The antibody Fv in this story covers a mixed surface on CutA, a divalent-cation tolerance protein from Limisphaera ngatamarikiensis. The patch spans strands bearing aromatic and acidic side chains, parts of helices, and nearby loops. Every structure and outcome described here is computed, and none is measured.

The target sequence: MQRTRDVVVVLITAPDLETARKLARGALEARLVACVNLVPGVESHYWWEGRLEQGQEVLMICKTVRTQLTLLEGWIRREHPYQVPEFLVLPVQAGFEGYLDWVRAECVGAEGGIALGGSTGRA

The starting Fv: VH: QVQLQQSGAELVKPGASVKLSCKASGYSFLYLNMHWVKQRPGQGLEWIGEIYPKYGETNYNQIFEGKATLTVDKSSTTAYLQLSSLTSEDSAVYYCARSNRHSNSMAYWGQGTSVTVSS VL: DIVMTQSPSSLTVTAGEKVTMTCKSSQSLLSSKSTYSDLTWYQQIPGQPPKLLIYWASTRHSGVPDRFTGSGSGTDFTLTISSVQAEDLAVYYCQNNVTTPYTFGVGTKLELK

Predicted complex (target, then binder):
Amino acid sequence: MQRTRDVVVVLITAPDLETARKLARGALEARLVACVNLVPGVESHYWWEGRLEQGQEVLMICKTVRTQLTLLEGWIRREHPYQVPEFLVLPVQAGFEGYLDWVRAECVGAEGGIALGGSTGRA
Amino acid sequence: QVQLQQSGAELVKPGASVKLSCKASGYSFLYLNMHWVKQRPGQGLEWIGEIYPKYGETNYNQIFEGKATLTVDKSSTTAYLQLSSLTSEDSAVYYCARSNRHSNSMAYWGQGTSVTVSS
Amino acid sequence: DIVMTQSPSSLTVTAGEKVTMTCKSSQSLLSSKSTYSDLTWYQQIPGQPPKLLIYWASTRHSGVPDRFTGSGSGTDFTLTISSVQAEDLAVYYCQNNVTTPYTFGVGTKLELK
């Protein structure tokens, strides 16, 4: 297990699975993230304008590195359908070294390579 | 609670300018678009434009370019609509309205400010 | 600019009746960012500012009664009130929210007999 200061998880919610898939593909193709897990069936409960509201959403769990965060946030603000999208950064304290190295490599991309969407992005 | 408190009625002369204010409270001002809408007496709604307060970025309906200027004061959480070169066609009620959290639709509206341009 | 055409211009109905009004856009309102159409409905009671009823063609804003239903997609949209009540006397506007300028329809006026 390797300690890390540069690998992070980003939590983003989307209104439906098709939108979540579109956001995930775009972020992966731009090399802003190495992996996105999509968790459908999320029931969101929240305060808005003094009312307790609820809705169904899809949770996106993104694995990336700190150096991509500014670009990823900018991209999400442009492409996300919400006016105020969820964008929460969670530091990764430690992980399996091989996985952490893979995350770092995929967020930089192979120089001169084109992203094809890894067959098992969670390698 | 969310409040959009608009400035009081204006009686102005043709050719003058006026600056209408919309004081926002009860929410995080910087991150929700503020829209402005015109309604002439007995008529429908016209979208003037929008401003994103954090960066002051604006989009205008082209028929109001040169007529309307949208600004904000972040420290006082106040949005402004300035109307220039006033004519009788500018006599209307002007609304500020804040976007929704999910949609850019206008979820919260001020009470409106009446502008009367009299010769 | 996207032209928003509402019909009919007015409706006179008896309380408890179902009413339907339409909104047609000159171009598709399908969002490029999601799966929904970015069409908004507002209610304006005389002497009051407009109130948000429906966004994304069919999503009720918080606190809007169940009797209000938005439907349609692309260019053709409908607002339905399943059982009209006295407080529903208003002008109803649709709005394009997909691209600037965010144009409104001219409104449909709902009156009771």

Numbering runs sequentially along each chain, without an antibody numbering scheme. Binder residues are marked heavy or light, and unmarked residues belong to the target. Each trial edits the parent, meaning the best design so far, and is compared with it.

## Trial 1: Heavy 100 and 104

Problem: In CDR-H3, heavy N100 grazes W48 and Q83, while heavy N104 rests against Q83. What do heavy N100S and N104M do?

Solution: The pair is expected to hurt badly, so the parent stays. No reliable bound arrangement emerges, leaving no contacts to explain why.

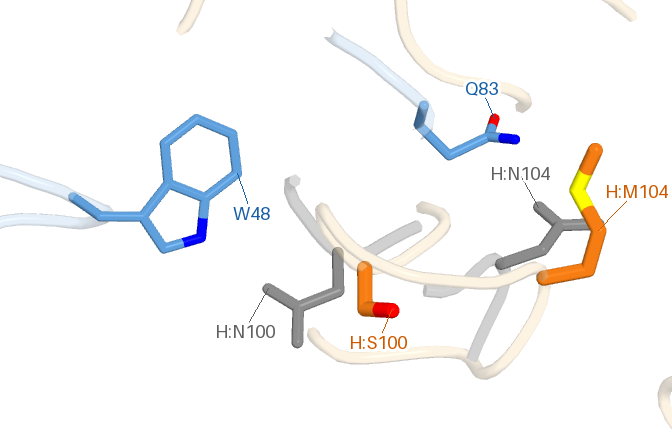
Heavy N100S and N104M near W48 and Q83, with old side chains gray, new ones orange and target residues blue. In every panel, a dashed line is a polar contact in that particular model; the text follows the consensus of the predictions, so the two can differ.

## Trial 2: Light 33 and 36

Problem: In CDR-L1, light K33 hydrogen-bonds to the R78 backbone, and both it and light Y36 touch P81. How do light K33N and Y36W fare?

Solution: They are expected to hurt greatly and are dropped. The binder's placement becomes uncertain. Lost lysine reach or added ring bulk could be responsible.

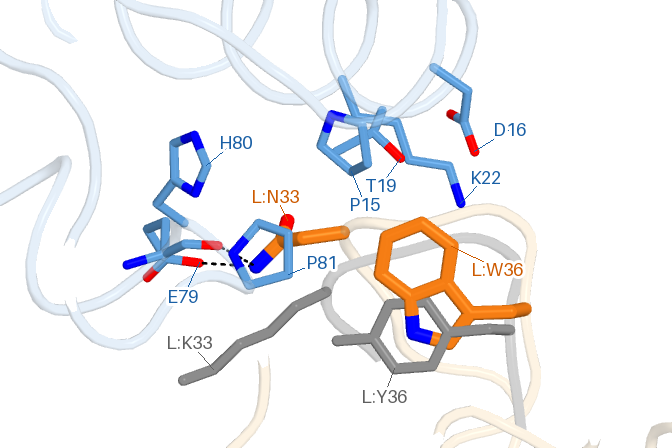
Light K33N and Y36W near P15, D16, K22 and P81.

## Trial 3: Glutamine and proline

Problem: Heavy N100 skims W48 and Q83, and heavy N104 leans on Q83. What about heavy N100Q with N104P?

Solution: This combination is also expected to hurt severely and is discarded. Without a dependable model of the complex, neither edit can be singled out.

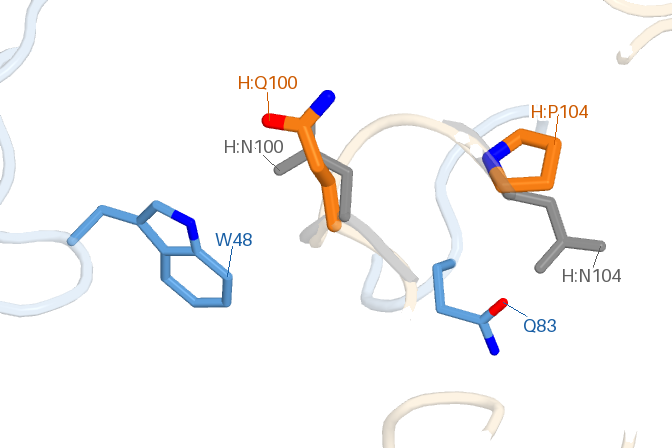
Heavy N100Q and N104P beside W48 and Q83.

## Trial 4: Three loops

Problem: Heavy L32 in CDR-H1 touches V84. Heavy H102 lies against Y82 and pairs backbones with Q83, while light T35 hydrogen-bonds to D16 and touches E18. What follows from heavy L32G, heavy H102R and light T35S?

Solution: Together they are expected to help, making a new parent. Heavy R102 keeps the histidine's contacts, light S35 keeps only E18, and heavy G32 has no steady partner. Elsewhere, heavy S28 gains W48 and E49 as some other contacts fade. Removing the leucine may let CDR-H1 settle closer, though no edit is isolated.

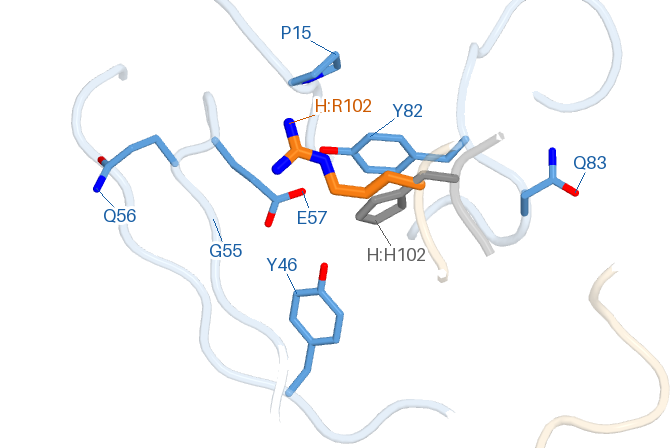
Heavy H102R among Y46, Q56, Y82 and Q83.

## Trial 5: Heavy 98 and 104

Problem: Heavy R98 forms a salt bridge with E49, and heavy N104 touches Q83. How do heavy R98Y and N104H compare?

Solution: They are expected to hurt, and the parent stands. Heavy Y98 lies against W48 and E49, and heavy H104 adds a hydrogen bond to Q83. These gains probably fail to repay the lost charge pairing.

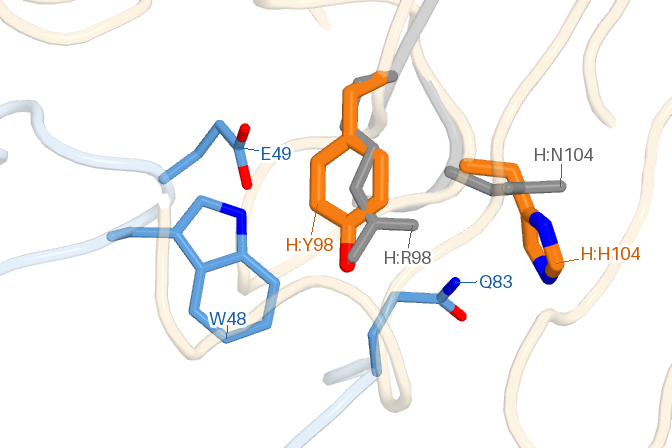
Heavy R98Y and N104H with W48, E49 and Q83.

## Trial 6: Heavy 101 and light 35

Problem: Heavy R101 nestles against Y46, W48 and Y82, forms a salt bridge with E57, and bonds to the Q83 and V84 backbones. Light S35 touches E18. What happens with heavy R101S and light S35D?

Solution: These edits are expected to hurt sharply and are left behind. No trustworthy placement remains. Serine is probably too short to cover the aromatics, and aspartate may be repelled by D16 and E18.

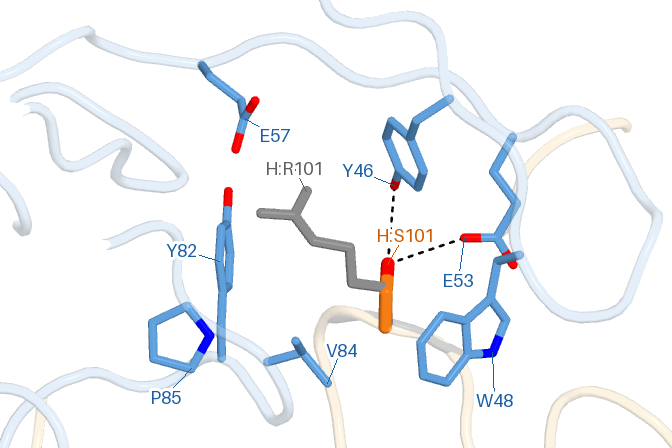
Heavy R101S amid Y46, W48, E57 and V84.

## Trial 7: Heavy 100 alone

Problem: Heavy N100 only brushes W48, E53 and Q83. Does heavy N100L matter?

Solution: Leucine is expected to help and joins the parent. Its own contact stays marginal, but heavy R102 trades its Q83 backbone bond for a hydrogen bond to Y46, and light S35 gains one to T19. The benefit may be indirect, through loop shape.

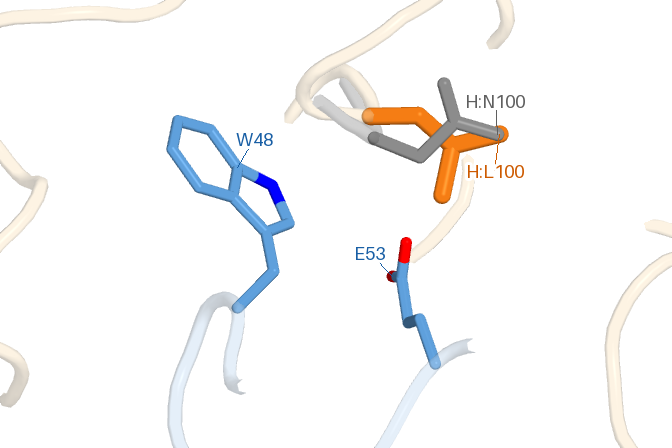
Heavy N100L near W48 and E53.

## Trial 8: Three serines

Problem: Heavy S99 makes a backbone hydrogen bond to W48, and heavy S103 grazes Q83. Light S35 now bonds to D16 and T19 while touching E18. What do heavy S99D, heavy S103G and light S35F bring?

Solution: The set is expected to hurt considerably and is dropped. Light F35 retains only E18. Heavy D99 adds a bond to Q83 and heavy G103 stays peripheral, but heavy R102 loses its bonds to Y46 and Q56. Disrupted hydrogen bonding in both loops is a plausible cause.

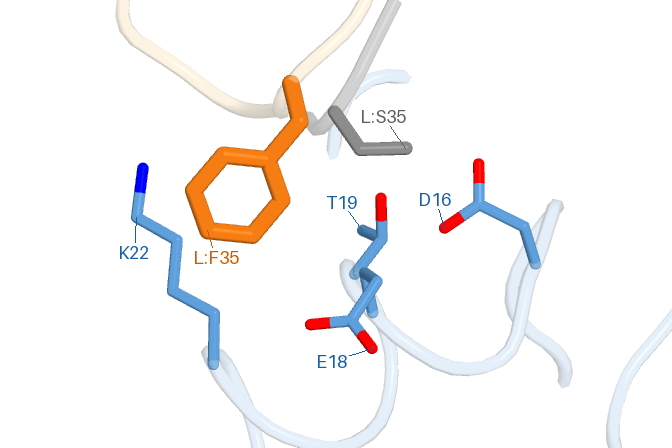
Light S35F beside D16, E18 and T19.

## Trial 9: Heavy 102 and light 32

Problem: Heavy R102 hydrogen-bonds to Y46, Y82 and the Q56 backbone. Light S32 bonds through its backbone to K22. Where do heavy R102H and light S32A lead?

Solution: They are expected to hurt a great deal, so the parent remains. Light A32 keeps its bond. Heavy H102 touches both tyrosines but bonds only to Y46, suggesting that arginine's reach and multiple hydrogen-bond donors matter.

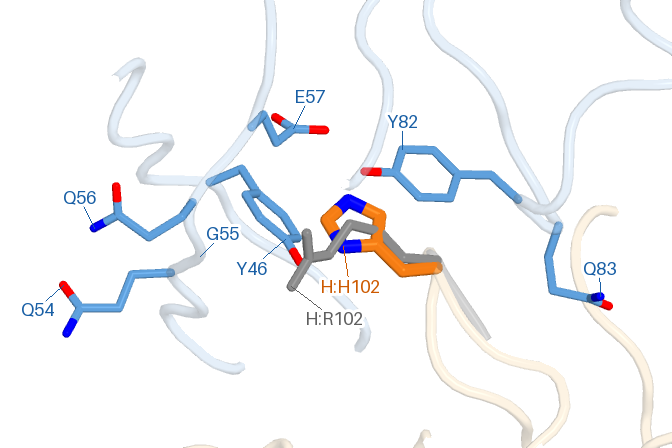
Heavy R102H with Y46, Q56 and Y82.

## Trial 10: A leucine and three lysines

Problem: Heavy Y55 skims R77, and heavy R101 lies against Y46, W48 and V84. Light S35 bonds to D16 and T19, and light Y36 to D16 and the P15 backbone. What of heavy Y55L and R101K with light S35K and Y36K?

Solution: The combination is expected to hurt and is set aside. Heavy K101 preserves the arginine's contacts, heavy L55 has no steady partner, and light K36 forms a salt bridge with D16. Light K35 loses the serine's hydrogen bonds, and heavy R102 loses its bond to Y46. Either loss may contribute.

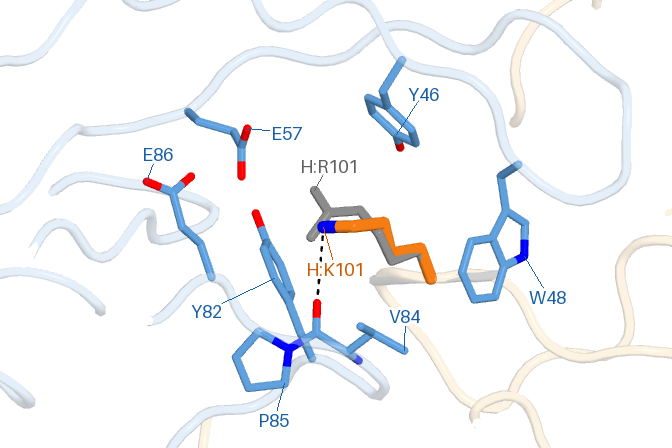
Heavy R101K among Y46, W48, E57 and V84.

## Trial 11: A hydroxyl group

Problem: Heavy Y55 in CDR-H2 hardly reaches R77. What does removing its hydroxyl with heavy Y55F do?

Solution: It is expected to make little difference, and the parent is kept. Heavy F55 has no lasting contact, and light Y36 lets go of D16. Neither contact seems to contribute much.

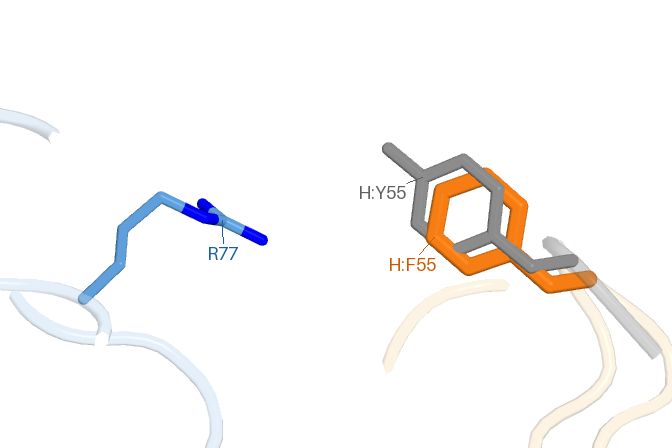
Heavy Y55F near R77.

## Trial 12: Heavy 104 and light 36

Problem: Heavy N104 rests on Q83, while light Y36 touches and hydrogen-bonds to P15 and D16. How do heavy N104P and light Y36M fare?

Solution: This pair is expected to help and is carried forward. Heavy P104 still meets Q83, and light M36 simply leans on P15. The contacts do not explain the gain, though proline might stiffen CDR-H3. The same proline appears in trial 3, so its context seems to matter.

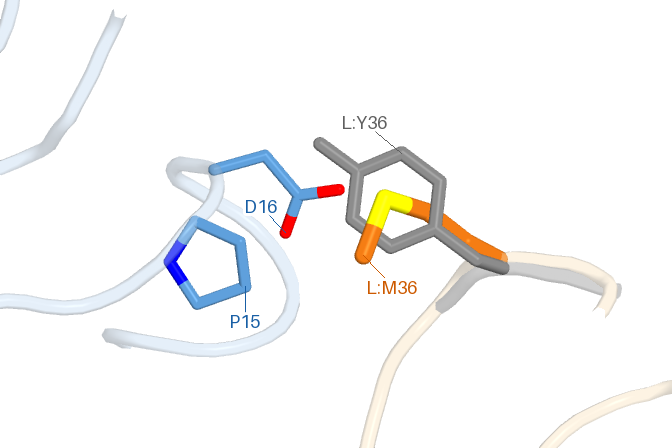
Light Y36M beside P15 and D16.

## Trial 13: Two tyrosines

Problem: Heavy G32 brushes W48, to which heavy S99 makes a backbone hydrogen bond. What comes of heavy G32Y and S99Y?

Solution: The tyrosines are expected to hurt badly and are discarded. Heavy Y32 reaches Q83 and V84, but heavy Y99 loses W48. The binder shifts, breaking the salt bridge between heavy R98 and E49. The rings probably need more room than is available.

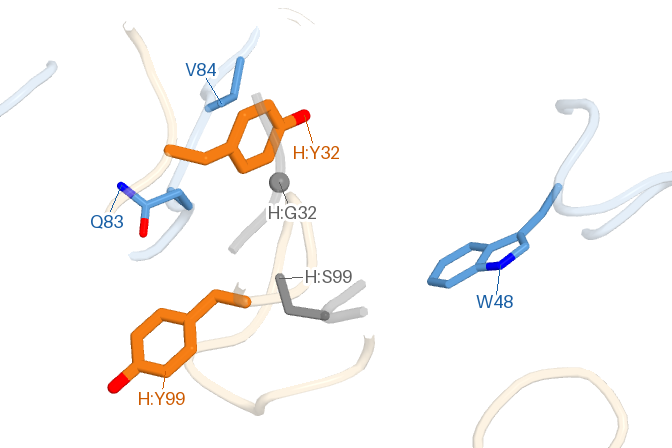
Heavy G32Y and S99Y near W48, Q83 and V84.

## Trial 14: Edits across both chains

Problem: Heavy S99 bonds to W48, while heavy Y108 touches E49 and R51 and bonds to E53. Heavy F29 and light N97 lack steady target contacts. What do heavy F29M, S99G and Y108K do alongside light N97L?

Solution: They are expected to help, and all enter the parent. Heavy G99 keeps the backbone bond, heavy K108 touches E49, and heavy M29 and light L97 remain without steady contacts. Heavy V2 and Y27 also close in on E49. A snugger fit around that glutamate may explain the shared gain.

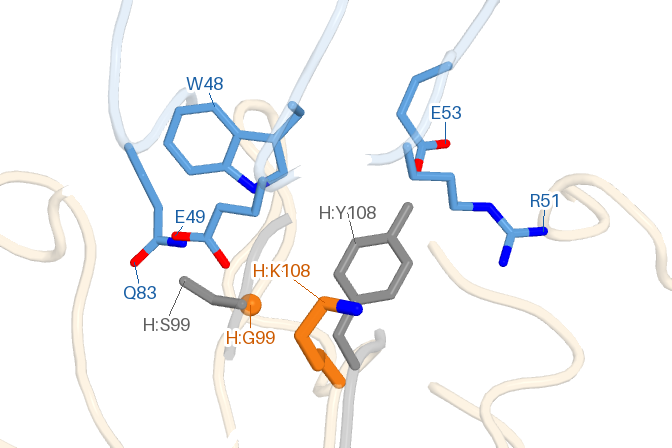
Heavy Y108K and S99G with W48, E49, R51 and E53.

## What CutA wants from a binder

The best design comes from trial 14 and is predicted to bind far better than the start. It carries heavy F29M, L32G, S99G, N100L, H102R, N104P and Y108K, plus light T35S, Y36M and N97L.

Its sequence: VH: QVQLQQSGAELVKPGASVKLSCKASGYSMLYGNMHWVKQRPGQGLEWIGEIYPKYGETNYNQIFEGKATLTVDKSSTTAYLQLSSLTSEDSAVYYCARGLRRSPSMAKWGQGTSVTVSS VL: DIVMTQSPSSLTVTAGEKVTMTCKSSQSLLSSKSSMSDLTWYQQIPGQPPKLLIYWASTRHSGVPDRFTGSGSGTDFTLTISSVQAEDLAVYYCQNLVTTPYTFGVGTKLELK

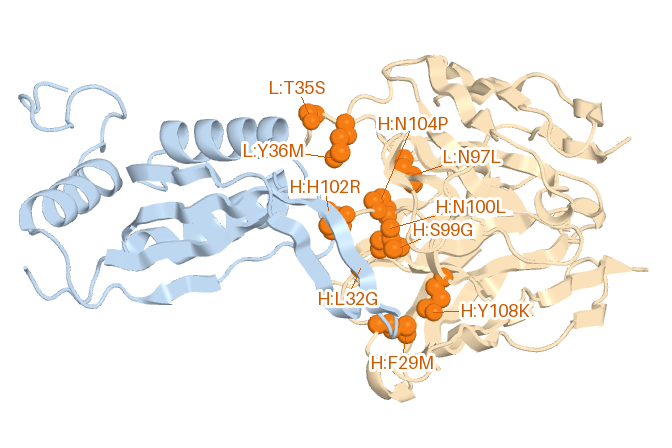
The whole final complex, with the target pale blue, the binder pale orange and side chains that differ from the start as orange spheres.

The predictions favor an interface carried by CDR-H3 arginines: heavy R98 pairing with E49, heavy R101 spanning Y46, W48 and V84 toward E57, and heavy R102 bonding to Y46 and the Q56 backbone. Around them, they favor leucine at heavy 100 and small residues at heavy 32 and 99, with backbone hydrogen bonds holding W48 and Q83.

On the light chain, they favor a small polar side chain at light 35, beside D16, E18 and T19, and keeping light K33 against R78 and P81. The changes to avoid appear to be replacing the arginines, crowding heavy 32 and 99, and putting bulk or charge at light 35. Most of these preferences come from combined edits, so they are inferences about each position.